The target was an ArnR1-like winged helix-turn-helix domain-containing protein.

Target sequence: MENFALIPRLSGKSAKRNRMEIYIDVLKAINAGVCKPTNIMYRSNLCWRPLKEVLSELEVLGLIRKEKVETKSGTRKRSIYLITERGKSVLKKVSELELEFTKVFSKVLQPIYEKV

Starting minibinder sequence: MSKEDELSEEQQRFLAGLLMDEPVERMGIEGGLSKEQQREAFKEFIERIKDKFSPEFIKILEEGFEESMEKFWKAKAQQ

Predicted starting complex, target first:
């Protein structure tokens, strides 16, 4: 699975994802129906604490929503995360921008790849 | 009508700034582009997308780009 990036990373092996890339990776997981935090963690390749911070930030932005669901006992609740219409709109716009960025910036960065 | 399904202008500006940080940084560092070359590349990008997005969204992207450019070149001037 490849992480999101508007411009292909030139040295990408150990490159750290920036904040927007992480937002999009988490949004994509949730948009695909991955609703439980544990599963989102594995799908987005994040540890618990960074994931909780990202989820909180995305919720504040209105891109996802938290829903509390009861366990069988009815005394314990678990949180699941669902994408909002606003979150779907952001993913669609970002995907369209990525396609156009690639066309423009691959030419701009192409001389770096040709070292021979 | 309840809450609008659109991001607030402030939220859009925030996300646009984050979105533009990567291309600005990579053009300037990995690409070695000058400030002028970065602006030329961004203009070409805008020309490709302006008929696919609203004028309001295009303006927000332009503002985000300028914000990212200011941050990048200020940091570079301080080395």
């Amino acid at each position: 699975m490849e992480n999101f990036a508007l411009i292909p990373r030139l040295s990408g092996k150990s490159a750290k994802r920036n904040r927007m890339e992480i937002y999009i990776d988490v949004l994509k997981a949730i948009n695909a129906g991955v609703c439980k935090p544990t599963n989102i963690m594995y799908r987005s390749n994040l540890c618990w604490r960074p994931l909780k911070e990202v989820l909180s930030e995305l919720e504040v932005l209105g891109l996802i929503r938290k829903e509390k669901v009861e366990t069988k006992s009815g005394t314990r609740k678990r949180s699941i995360y669902l994408i909002t219409e606003r979150g779907k709109s952001v993913l669609k716009k970002v995907s369209e921008l990525e396609l156009e960025f690639t066309k423009v910036f691959s030419k701009v960065l192409q001389p770096i790849y040709e070292k021979v | 009508m309840s809450k609008e399904d659109e991001l607030s202008e402030e939220q859009q500006r925030f996300l646009a700034g984050l979105l533009m940080d990567e291309p600005v940084e990579r053009m300037g560092i990995e690409g070695g582009l000058s400030k002028e070359q970065q602006r030329e590349a961004f203009k070409e990008f805008i020309e490709r997308i302006k008929d696919k997005f609203s004028p309001e969204f295009i303006k927000i992207l332009e503002e985000g780009f300028e914000e990212s450019m200011e941050k990048f070149w200020k940091a570079k001037a301080q080395q």

All structures and binding outcomes described here were computed, and none was measured.

The first mutant combined Q11F, M20V and E30Y in the binder's first helix and came out far behind in the prediction. Gln11 had rested against target Leu61, whereas Phe11 lay against target Val90. The shorter Val20 lost the contact that Met20 had made with target Phe101, and position 30 stayed peripheral.

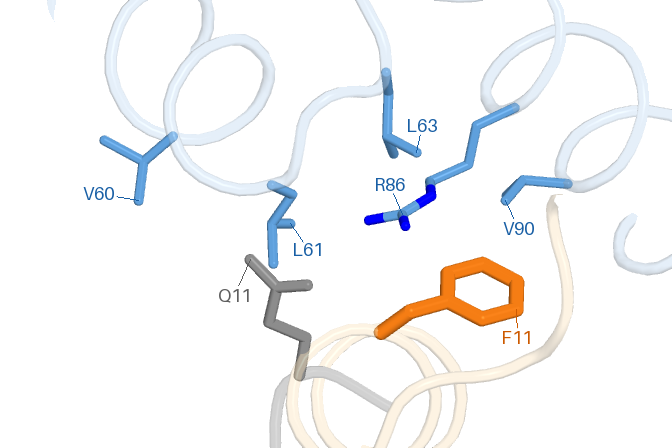
Q11F, with the old side chain in gray, the new in orange, and target residues including Leu61 and Val90 in blue. The close-ups each come from a single predicted structure, whose polar contacts are dashed; the text goes by what most predictions agree on, which may be fewer bonds.

L7E, in the binder's opening loop, and L18D, in its first helix, together fell behind the parent sequence. Glu7 gave up the leucine's contact with target Arg86. Leu18 had packed against target Arg19, Met20 and Tyr23, and Asp18 replaced this with a salt bridge to Arg19, which may have been poor compensation for the lost nonpolar surface.

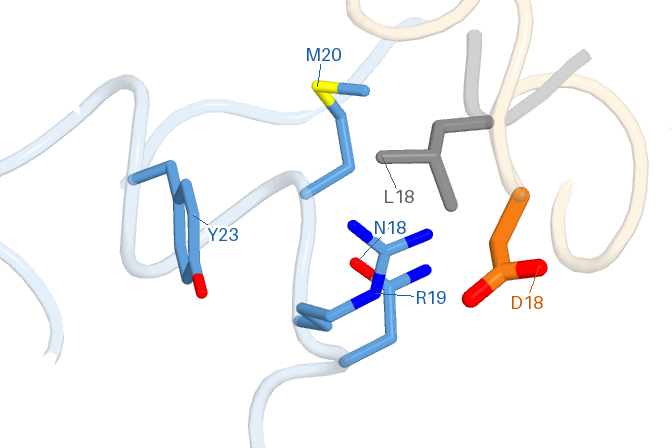
L18D beside target Arg19, Met20 and Tyr23.

With Q11M, L18D and M20W in the first helix, the binder came out far behind. The original residues had touched target Leu61, the Arg19 region and Phe101, respectively. The mutant could not be placed reliably, so no new contacts could explain the result.

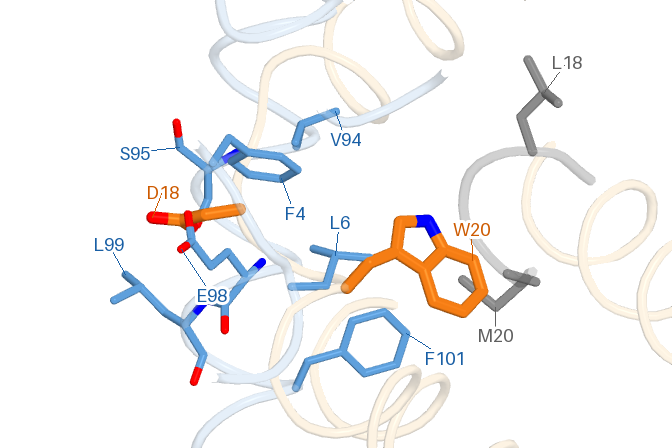
L18D and M20W laid onto the parent's pose, with target residues including Leu6, Glu98 and Phe101.

The prediction put Q11E, L18E and E22W, all in the first helix, behind the parent sequence. Glu11 and Glu18 formed salt bridges with target Arg86 and Arg19, respectively, and Trp22 replaced a like-charge approach to target Glu21 with a hydrogen bond. However, position 18 no longer covered target Met20 and Tyr23, a loss that may have outweighed the better charge pairing.

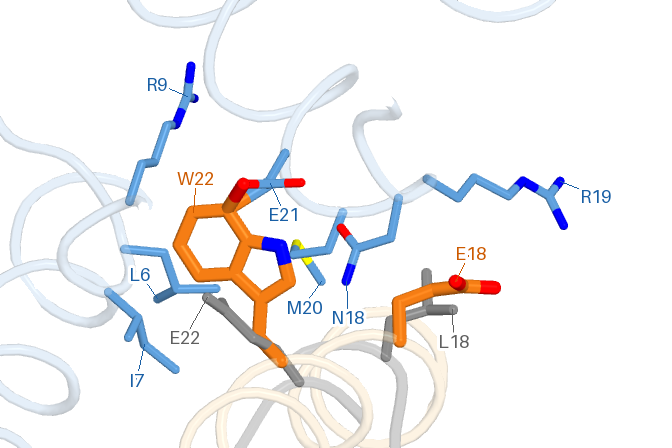
E22W and L18E near target Asn18, Arg19, Met20 and Glu21.

E6Q in the opening loop, paired with M20L in the first helix, also came out behind. Gln6 kept the hydrogen bond to target Arg86, as expected of a bond made by the binder's backbone. Leu20, like Val20 earlier, lost touch with target Phe101, although its share of the decline was not isolated.

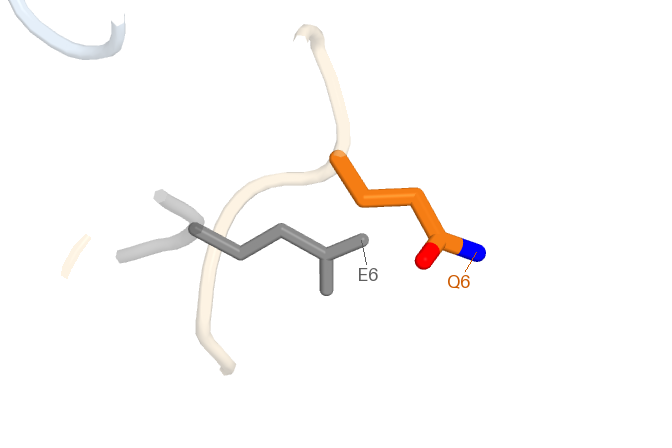
E6Q, with the old binder laid onto the new pose and no target residue near enough to draw.

A mutant carrying F14L in the first helix and R48F in the second finished far behind. Leu14 only grazed target Leu61, on which the larger Phe14 had rested. Phe48 still lay against target Lys103 and Val104 but could not reproduce the arginine's salt bridge to target Glu100. Either loss could have contributed.

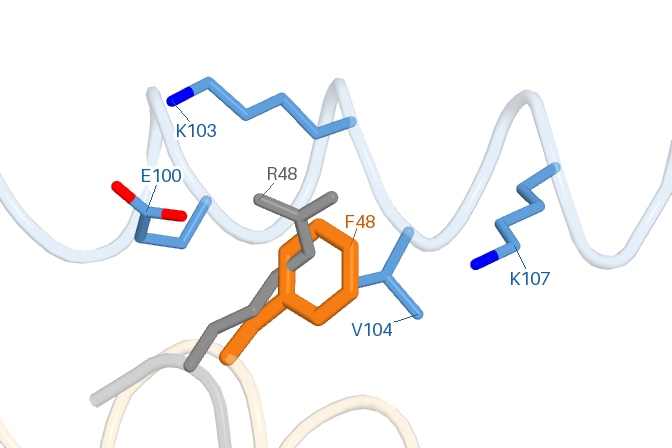
R48F among target Glu100, Lys103, Val104 and Lys107.

F14W in the first helix and E62Q in the third came out far ahead in the prediction. Where Phe14 had engaged only target Leu61, Trp14 reached target Tyr23, Leu58, Leu61 and Leu63 and hydrogen-bonded to target Glu57. An indole suits such a site, offering a broad nonpolar face and an NH donor. Position 62 made no consistent target contact before or after, so the tryptophan was the likelier cause, though it was not tested alone. Both mutations entered the parent sequence.

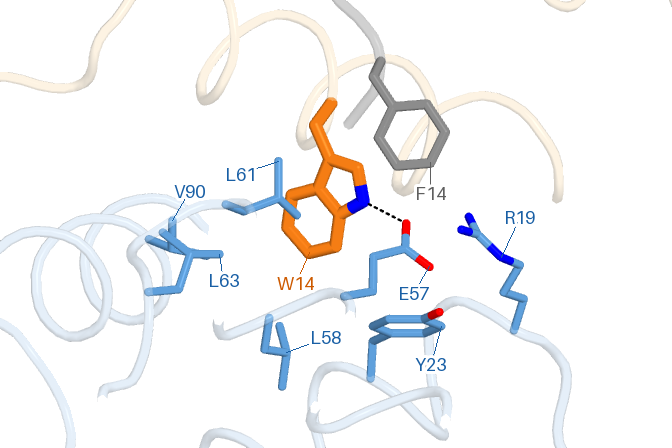
F14W with target Tyr23, Glu57, Leu58, Leu61 and Leu63.

Against this new parent, the loop mutations L7A and F53L, with F42Y in the second helix, fell far behind. Leu7 had contacted target Arg86, Ser89, Val90 and Lys93, and Phe53 had covered target Lys93, Glu96 and Leu97, while Phe42 was marginal. Shrinking both loop residues plausibly removed useful packing, but the mutant's placement was too uncertain to show this.

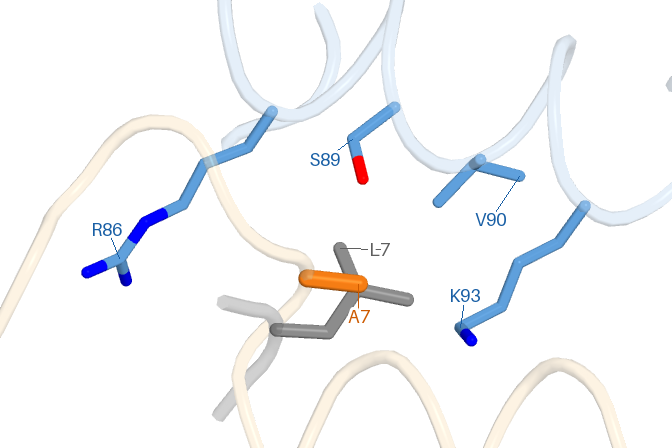
L7A near target Arg86, Ser89, Val90 and Lys93.

S8T in the opening loop, with E22H and P23F in the first helix, came out ahead. Position 8 remained at the fringe of the interface. His22 preserved the glutamate's hydrogen bond to target Asn18 and added packing against target Met20 and Glu21, perhaps helped by the removal of a negative charge. Pro23 had touched target Phe101 and Phe105, whereas Phe23 met target Glu98 and Phe101; replacing proline may also have favored the helix. Binder Met20 lost its contact with target Phe101, so that contact was evidently dispensable here. All three mutations were carried forward, their separate effects unresolved.

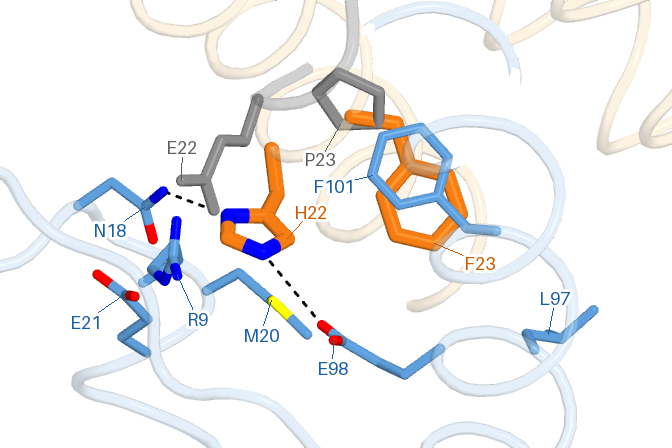
E22H and P23F with target Asn18, Met20, Glu21, Glu98 and Phe101.

The first-helix mutations Q11R, L15Y and R26H left the binder far behind the updated parent sequence. Arg11 retained the glutamine's contacts but brought a positive charge close to target Arg86, which lost its contacts with binder Glu6 and Leu7. Repulsion may therefore have disturbed the opening loop. Tyr15 gained target Val90 and Val94, while His26 exchanged target Arg9 and Phe101 for Ile7.

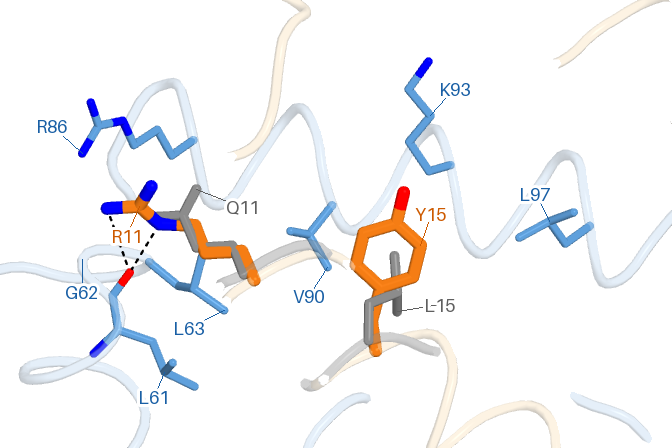
Q11R and L15Y near target Leu61, Arg86, Val90 and Lys93.

R26E in the first helix and E44N in the second came out about level with the parent and were not retained. Position 26 traded one like-charge neighbor, target Arg9, for another, target Glu21. Asn44 stayed against target Val104 but lost the salt bridge to target Lys107, suggesting that this pairing was not essential.

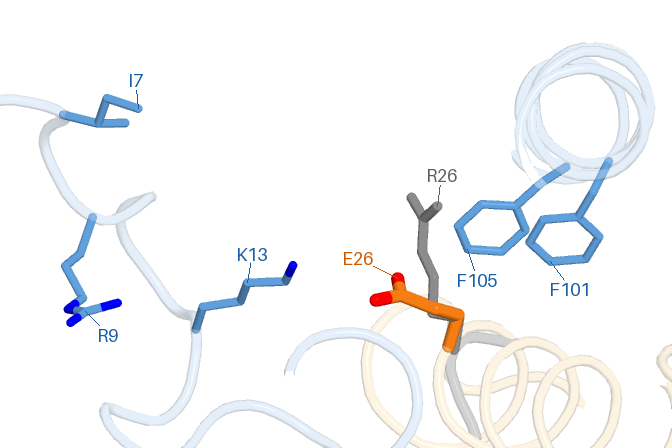
R26E beside target Arg9, Phe101 and Phe105.

The combination of E6P, L18M and F45R came out behind in the prediction. In the opening loop, Pro6 maintained the backbone hydrogen bond to target Arg86, and in the first helix Met18 held target Met20 and Tyr23 but lost Arg19. In the second helix, Arg45 bonded to the backbone of target Glu100 and reached target Val104 and Val108, but abandoned target Leu97. A charged group probably suited this largely nonpolar surface less well than the phenyl ring had.

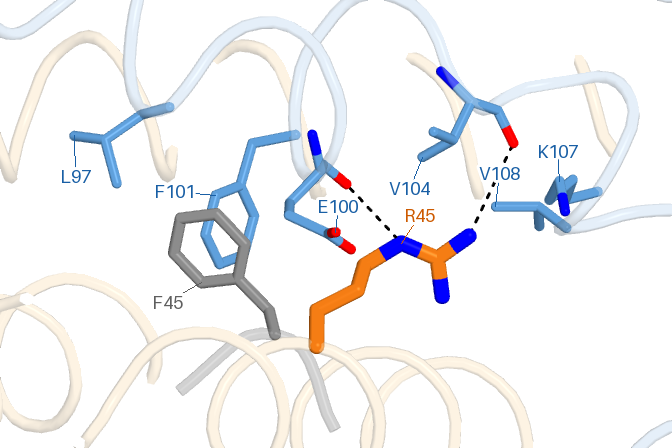
F45R among target Leu97, Glu100, Phe101, Val104 and Val108.

Q11E and H22L in the first helix, with the reversion Q62E in the third, left the prediction essentially unchanged, and the parent was kept. Glu11 exchanged a hydrogen bond to the backbone of target Leu61 for a salt bridge with target Arg86. Leu22 lay against target Asn18 and Met20 without the histidine's hydrogen bond. Position 62 again stayed off the interface, consistent with a minor role in the earlier gain.

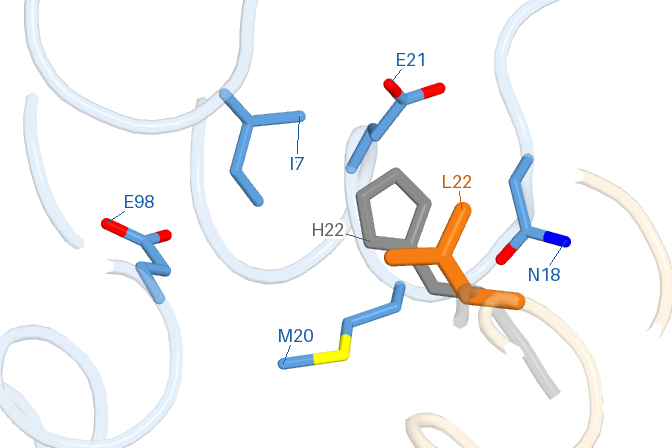
H22L near target Asn18, Met20 and Glu21.

With L15I in the first helix and A41G in the second, the mutant fell behind. Position 15 shifted from target Lys93 to Val90, while position 41 only skimmed the target in either form. These contacts offered no clear explanation, although both new residues generally favor helices less than those they replaced.

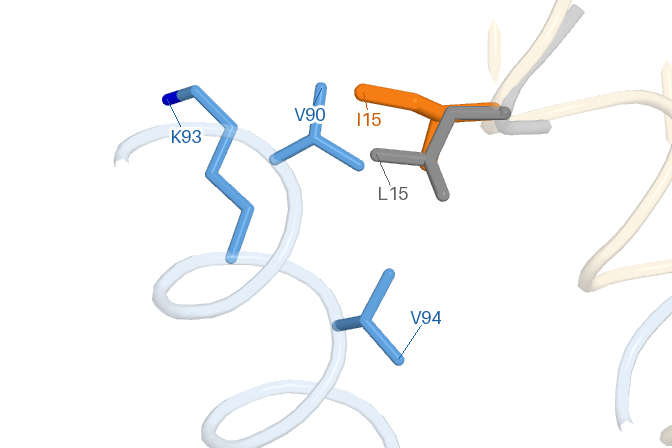
L15I beside target Val90, Lys93 and Val94.

T8Y in the opening loop, together with E10W and L18D in the first helix, came out far behind. Tyr8 found no lasting partner, and Trp10 rested on target Leu61 as the glutamate had. Asp18 kept only target Met20, losing Arg19 and Tyr23, and the binder's opening loop lost contacts with target Arg86 and Val90. As before, reduced packing at position 18 accompanied a decline.

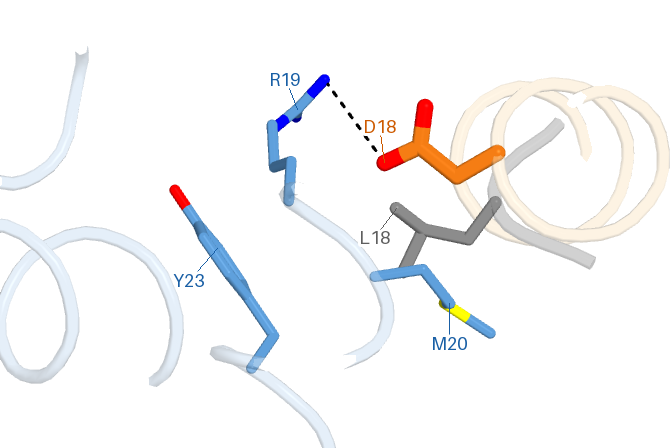
L18D with target Arg19, Met20 and Tyr23.

E4Q in the opening loop and E10Q in the first helix finished roughly even with the parent and were not adopted. Gln4 still only brushed target Glu85 and Arg86, and Gln10 stayed against target Leu61, so neither negative charge appeared important.

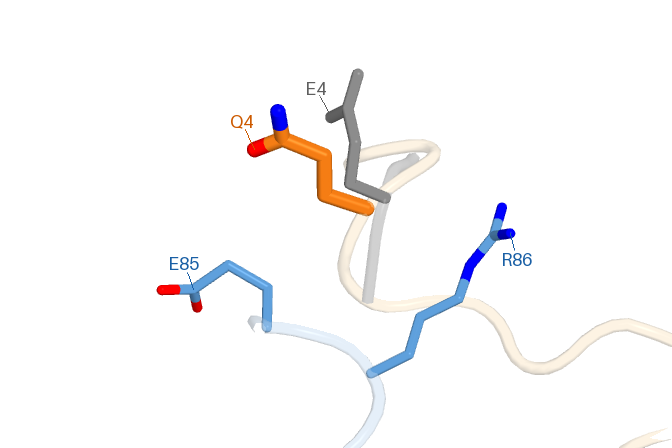
E4Q near target Glu85 and Arg86.

The best design overall carried S8T, F14W, E22H, P23F and E62Q. It came out far ahead of the starting sequence in the prediction, with a confidently modelled interface.

Final sequence: MSKEDELTEEQQRWLAGLLMDHFVERMGIEGGLSKEQQREAFKEFIERIKDKFSPEFIKILQEGFEESMEKFWKAKAQQ

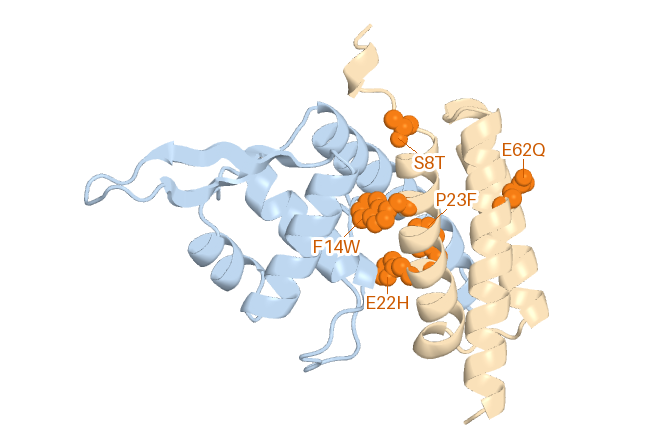
The final complex, with the target in pale blue, the binder in pale orange and the side chains that differ from the start as orange spheres.

Taken together, the predictions favored broad nonpolar packing supported by well-placed polar bonds, although every positional preference was inferred from combined mutations. On the binder's first helix, they favored tryptophan at position 14, against target Tyr23, Leu58, Leu61 and Leu63 and bonded to Glu57, and leucine at position 18, across target Arg19, Met20 and Tyr23. Histidine or leucine at position 22, with phenylalanine at 23 against target Phe101, also fared well. Elsewhere, the favored design kept binder Leu7, Phe45 and Phe53 as bulky hydrophobic residues along the target helix bearing Val90, Leu97 and Phe101, with binder Arg48 and Lys52 supplying positive charge to target Glu100.

Binder positions 4, 10, 26 and 44 tolerated some changes of charge. The predictions disfavored mutants with an acidic residue at 18, smaller side chains at 7, 14 or 53, arginine at 11 or 45, phenylalanine at 48, or a replacement for binder Met20. New salt bridges did not rescue mutants that had given up the leucine's packing at position 18.